Interviewer: A proline sits in a loop at the edge of a helical surface on our target, a KTSC domain-containing protein from Pseudomonadota.

The target sequence is: MDITTQSVSDTAAIHIKGPDGNYLYDDGKPVRIIVHGPASSVFAELEDRQANRAVKRLNDNDGRPNVAPIAQREAEVADDLASITVAFENLDYPPAAEKHGKDLFRALYADKKLGFIGVQIQKALRDWGNFKGASTVS

The starting 66-residue minibinder is: SSARELLAEGTEEELSDFARYLMPLYQELEDIEERDPEEALPFEEEMEAAMKAFLETRKEQRRRAQ

This is the structural model for those sequences.
Amino acid sequence: MDITTQSVSDTAAIHIKGPDGNYLYDDGKPVRIIVHGPASSVFAELEDRQANRAVKRLNDNDGRPNVAPIAQREAEVADDLASITVAFENLDYPPAAEKHGKDLFRALYADKKLGFIGVQIQKALRDWGNFKGASTVS
Amino acid sequence: SSARELLAEGTEEELSDFARYLMPLYQELEDIEERDPEEALPFEEEMEAAMKAFLETRKEQRRRAQ
Repeated sequence: MDITTQSVSDTAAIHIKGPDGNYLYDDGKPVRIIVHGPASSVFAELEDRQANRAVKRLNDNDGRPNVAPIAQREAEVADDLASITVAFENLDYPPAAEKHGKDLFRALYADKKLGFIGVQIQKALRDWGNFKGASTVS
Repeated sequence: SSARELLAEGTEEELSDFARYLMPLYQELEDIEERDPEEALPFEEEMEAAMKAFLETRKEQRRRAQ
């Protein structure tokens, strides 16, 4: 086997499920979020930021581990997911209709009533198989 | 403490290595706090002990390399 046939893509479209576990459709079209995957440079930059955040948190707490306030952790997760989000497909978010790009994505991921979406994206990023079968052209 | 010394005086490579070590531990601590908050304090103590051991190992490796 030529092992390069198993190469993953930098991005993938994740088909979003509703809170009941059923896949979402808009007029028969899959509701999807396009994200940068684990092989991408965007994901590597996120990992660097997360590592630096861990060190800063330790330094700010006199060299001891602690748990940050829930609001801070939720904002960090929303910003992290927004940073690796490319686009929404067949997915509208009216509460932030005037926002674009990362600001729109952050607003969706910060919405606690839609928290099931961010959980799905986090899970998808841990499974390389979600990025298999796409084009191997970078 | 050893962590404070590294944070203040460590090289870019040493800080990066430590940061990569810490990242999954902080992720686990936050998962525990969300899932079972009563286990967070015990895990913070284990994390502190693990950090100490990691830093002692790096000190020994550096000493032997010199």

How do they meet?

Designer: Every structure and outcome here is a computed prediction, not a measurement. The binder's second helix runs along target E47 to L58 and on to the loop holding that proline, P65. Its third helix also meets P65, and its first reaches target N59 and D62. Each trial makes replacements in the parent, the best binder so far.

Interviewer: Does the L29Q and E30D variant enhance binding?

Designer: No, it greatly reduces predicted binding. In helix 2, binder L29 rests on target N66 and V67, while E30 forms a salt bridge with target R57 and touches R73. The variant has no reliable placement. Glutamine is more polar and aspartate shorter, so either could be responsible.

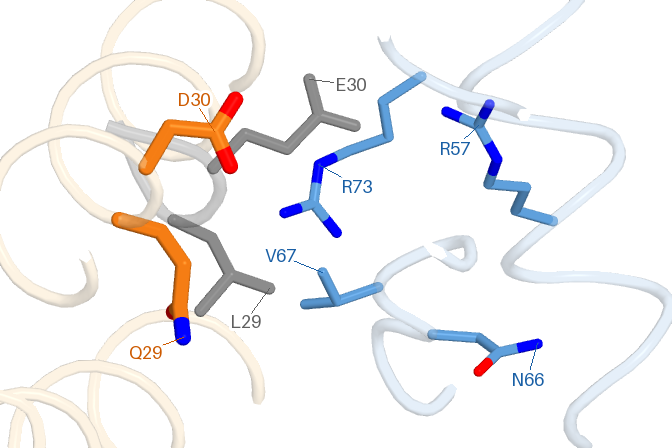
L29Q and E30D near target R57, N66, V67 and R73, with old side chains gray, new ones orange and target residues blue. In every panel, a dashed line is a polar contact in that particular model; only those that persist from model to model count as bonds in the text.

Interviewer: How's binding affected by E33R with E48P?

Designer: Very negatively, the prediction says. Binder E33 touches target V67, and binder E48 lies against target P65. The new contacts are uncertain. Proline may distort helix 3, but I can't separate that from the charge reversal at 33.

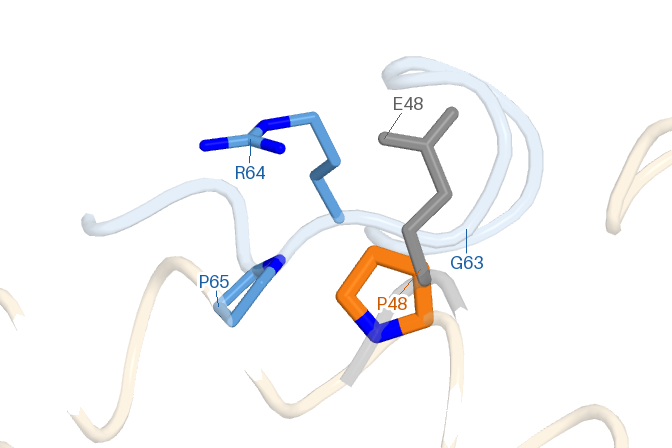
E48P near target G63, R64 and P65.

Interviewer: Judge E44D with M51E: does binding drop?

Designer: Yes, predicted binding drops steeply. These helix 3 residues, E44 and M51, meet target P65 and L58 respectively, and the variant finds no dependable fit. A charge beside leucine could be costly, though shortening residue 44 may contribute.

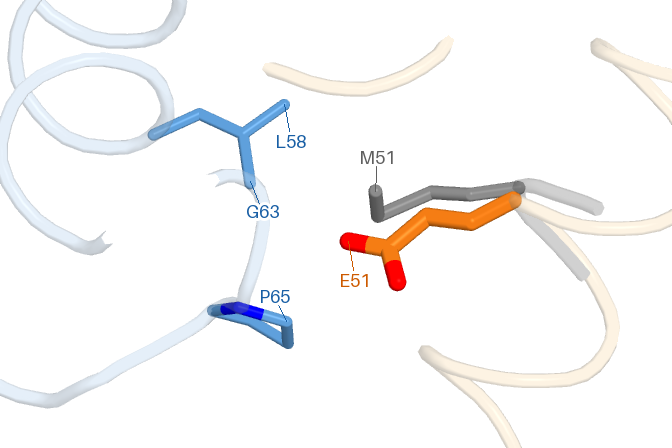
M51E, overlaid on the parent's pose, near target L58, G63 and P65.

Interviewer: Is M47F a favourable change?

Designer: No, it is predicted to be very unfavourable. Binder M47, in helix 3, sits against target P65. With phenylalanine no clear arrangement emerges, perhaps because a rigid ring cannot settle where flexible methionine does.

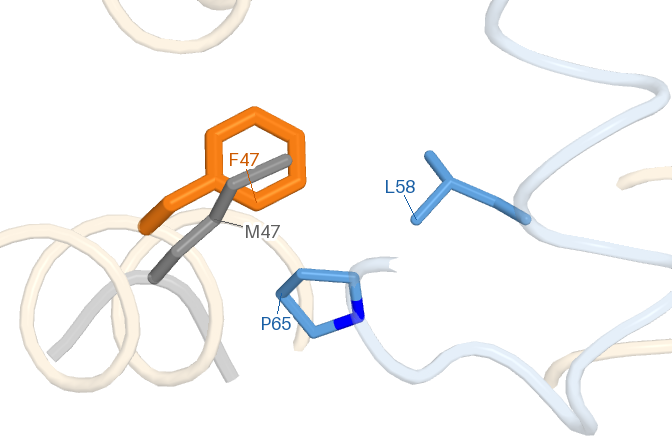
M47F near target L58 and P65.

Interviewer: Relative to the parent, is M47Q tighter or looser?

Designer: Far looser, as modelled. Glutamine is flexible and similar in size, but polar, and it leaves the docking uncertain. Both replacements together suggest that target P65 needs a partner here that is pliable as well as nonpolar.

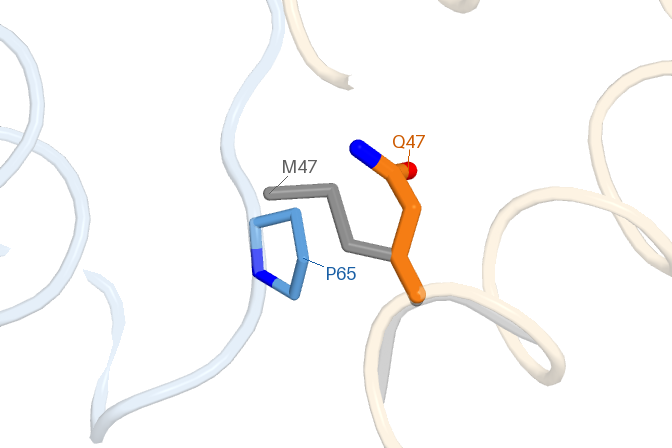
M47Q near target P65.

Interviewer: After R4K, how well does it bind?

Designer: Probably better than before, by the prediction, so this becomes the parent. In helix 1, lysine keeps arginine's packing and salt bridge with target D62. Its smaller charged group may fit more easily, but the unchanged contacts don't explain the gain.

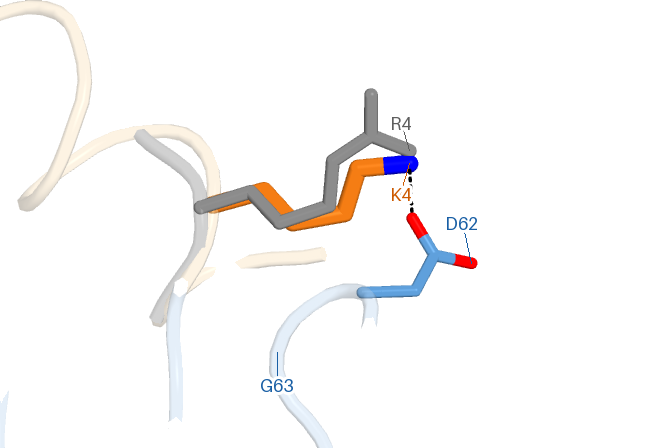
R4K near target D62 and G63.

Interviewer: Does Q27W enhance binding?

Designer: No, it sharply reduces computed binding. Binder Q27, in helix 2, only grazes target Q50, and the tryptophan variant cannot be placed with confidence. A light contact need not mean there is room for a large ring.

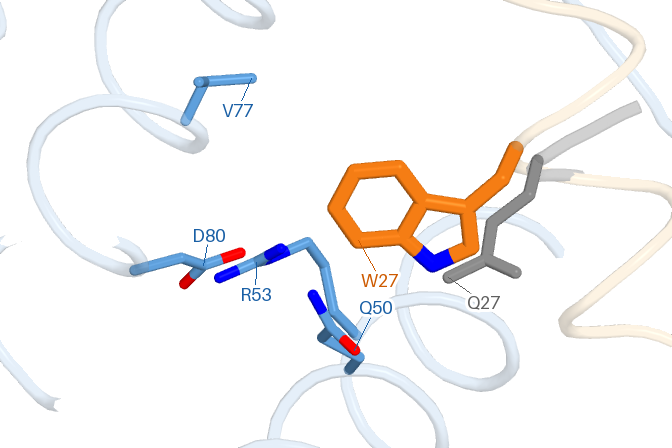
Q27W, overlaid on the parent's pose, near target Q50, R53, V77 and D80.

Interviewer: How's binding affected by R20H?

Designer: It isn't, really, in the prediction, so the parent stays. This helix 2 position trades a salt bridge with target D48 for a hydrogen bond to it and contact with target A51. The two may roughly balance.

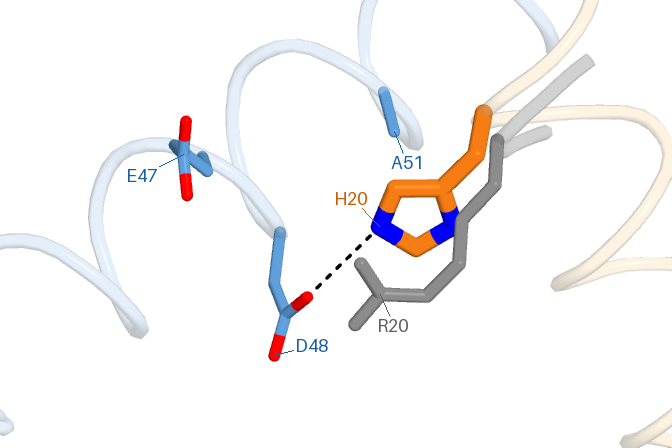
R20H near target E47, D48 and A51.

Interviewer: Judge K4L: does binding drop?

Designer: Yes, it is expected to drop heavily. Leucine cannot make lysine's salt bridge with target D62, and no trustworthy complex appears. Since arginine and lysine both make that bridge, positive charge seems important here.

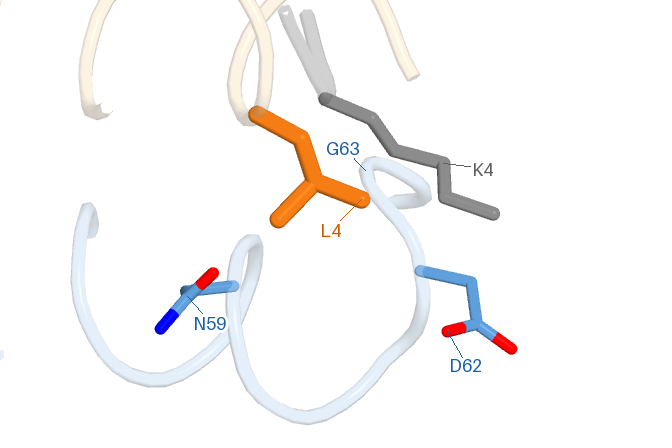
K4L near target N59, D62 and G63.

Interviewer: Could you say whether F18I is favourable?

Designer: It is unfavourable for predicted binding. Binder F18, in helix 2, leans on target L58, whereas isoleucine keeps no lasting contact. Binder A3 and L7 pick up target G63 and L58 respectively, but binder L22 loses target A54. Those gains apparently cannot replace the ring.

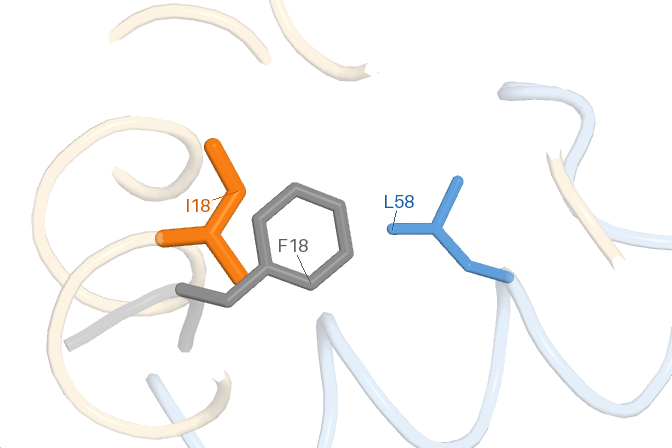
F18I near target L58.

Interviewer: Is F18A tighter or looser than the parent?

Designer: Looser, by computation. Alanine also loses target L58, and binder L22 comes away from target A54, V55 and L58. Binder A3, L7 and L15 gain target G63, L58 and V55 respectively. Both smaller residues suggest that phenylalanine supplies reach and helps seat its helix.

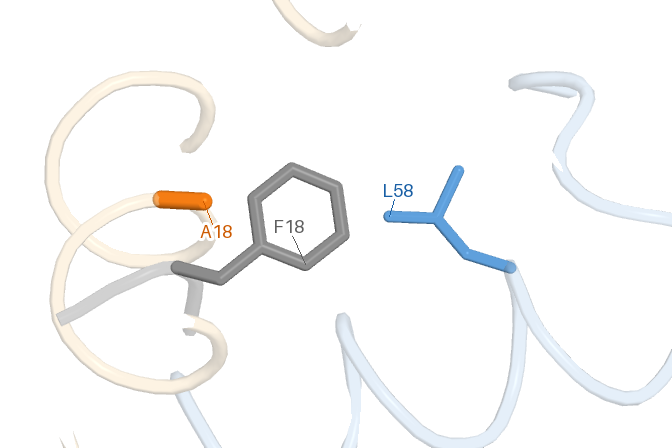
F18A near target L58.

Interviewer: After K4R with E48W, how well does it bind?

Designer: Probably far less well, going by the prediction, and its position is unresolved. Arginine already pairs with target D62 in the starting design, so I suspect tryptophan crowds the spot where binder E48 meets target P65. This trial doesn't isolate that.

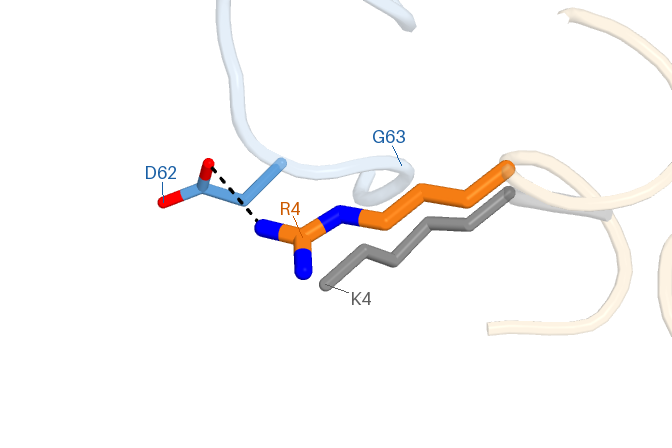
K4R near target D62 and G63.

Interviewer: Does F18I with R20K enhance binding?

Designer: No, modelled binding falls a long way, with no convincing fit. The parent uses these positions to touch target L58 and pair with target D48. F18I is harmful alone, and lysine's shorter reach may add to the damage.

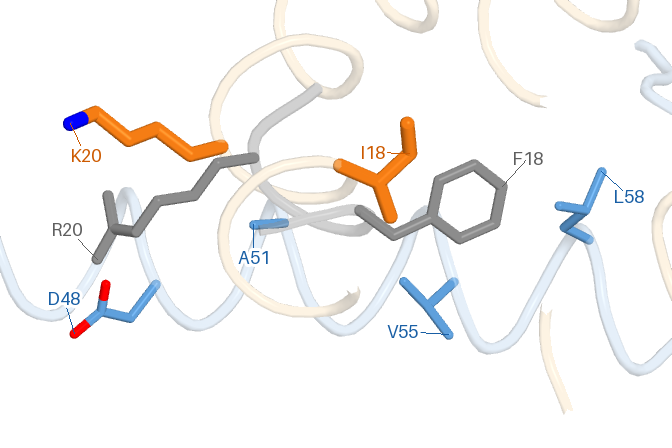
F18I and R20K, overlaid on the parent's pose, near target D48, A51, V55 and L58.

Interviewer: How's binding affected by A19G with R20H?

Designer: Very positively in the prediction, and both enter the parent. Binder A19 presses on target A51 and V55, while glycine only brushes them and A54. Binder H20 hydrogen-bonds to target D48, replacing the salt bridge, and meets target E47 and A51. Binder L7 gains target L58. R20H alone is neutral, so the gain seems to need glycine, alone or with histidine. Removing a methyl group may let the helices settle closer.

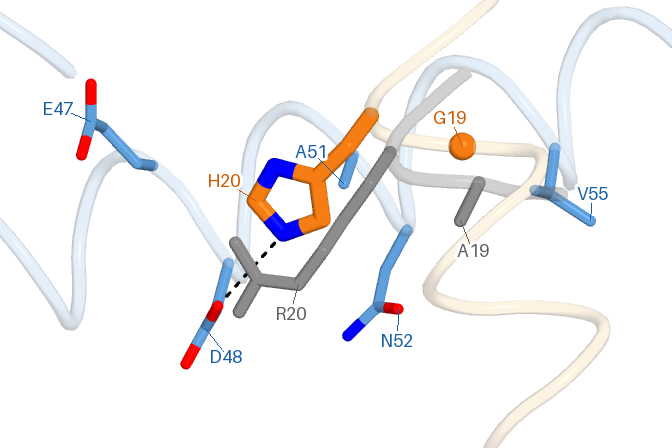
A19G and R20H near target E47, D48, A51, N52 and V55.

Interviewer: Judge E44K: does binding drop?

Designer: No, predicted binding holds steady, and the parent keeps E44. That glutamate rests on target P65, whereas lysine just skims P65 and N66. Neither the negative charge nor the firmer contact seems essential.

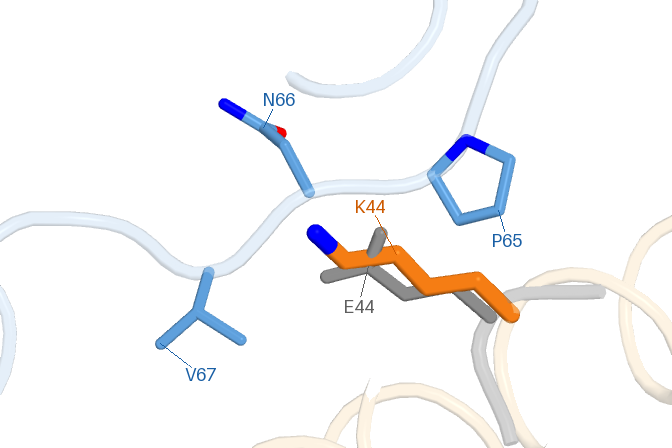
E44K near target P65, N66 and V67.

Interviewer: Is M23V a favourable change?

Designer: Yes, favourable for computed binding, and it is carried forward. Binder M23, in helix 2, contacts target Q50 and A51, while valine keeps only Q50. The contacts don't explain the improvement, though a compact side chain may sit more easily between the helices.

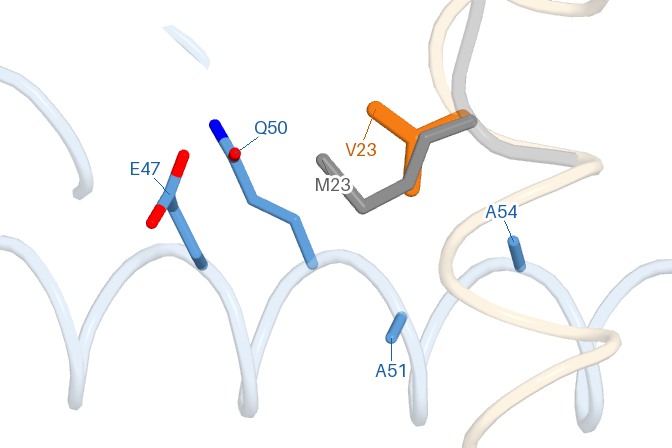
M23V near target E47, Q50, A51 and A54.

Interviewer: Against that parent, is M51S tighter or looser?

Designer: Neither; predicted affinity about matches, so M51 stays. Methionine lies against target L58 and P65, while serine hardly reaches L58. Binder A3 gains target G63 and binder E48 gains target R64, which may compensate.

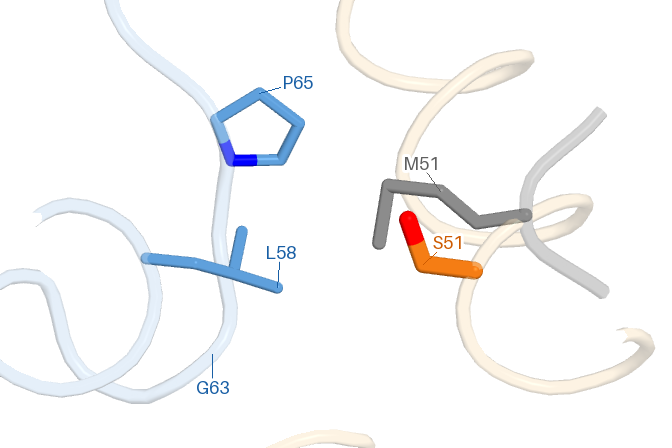
M51S near target L58, G63 and P65.

Interviewer: Which design is best overall?

Designer: The one carrying R4K, A19G, R20H and M23V. It is predicted to bind far better than the start, with a confidently modelled interface.

Its sequence is: SSAKELLAEGTEEELSDFGHYLVPLYQELEDIEERDPEEALPFEEEMEAAMKAFLETRKEQRRRAQ

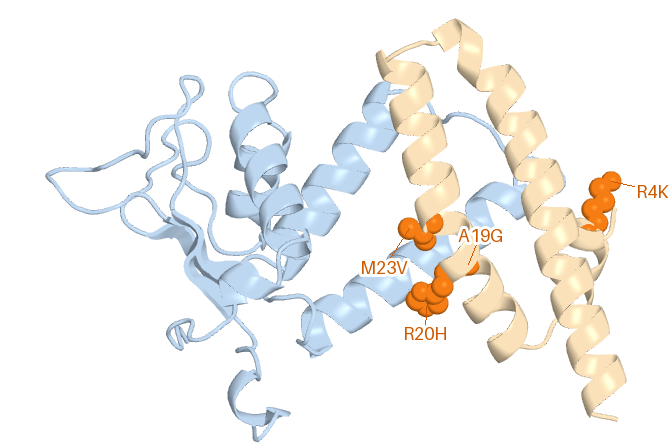
The final complex, with the target pale blue, the binder pale orange and side chains that differ from the start as orange spheres.

Interviewer: What does this target want from a binder?

Designer: The predictions favour a positive charge at binder position 4, preferably lysine, facing target D62. They favour phenylalanine at 18 against target L58, and flexible, nonpolar methionine at 47 against target P65. Along the target helix they prefer small binder residues, G19 and V23, with H20 hydrogen-bonding to target D48.

Binder L22 and Y26 cover the middle of the site, though neither is varied. Binder L29 meets the loop and E30 pairs with target R57, but they are only replaced together. Binder position 44 tolerates lysine, and 51 tolerates serine.

In the binder, the predictions argue against losing the charge at 4, shrinking 18, putting tryptophan at 27, or making 47 aromatic or polar. Proline or tryptophan at 48 and glutamate at 51 are also suspect, though each appears only alongside another replacement.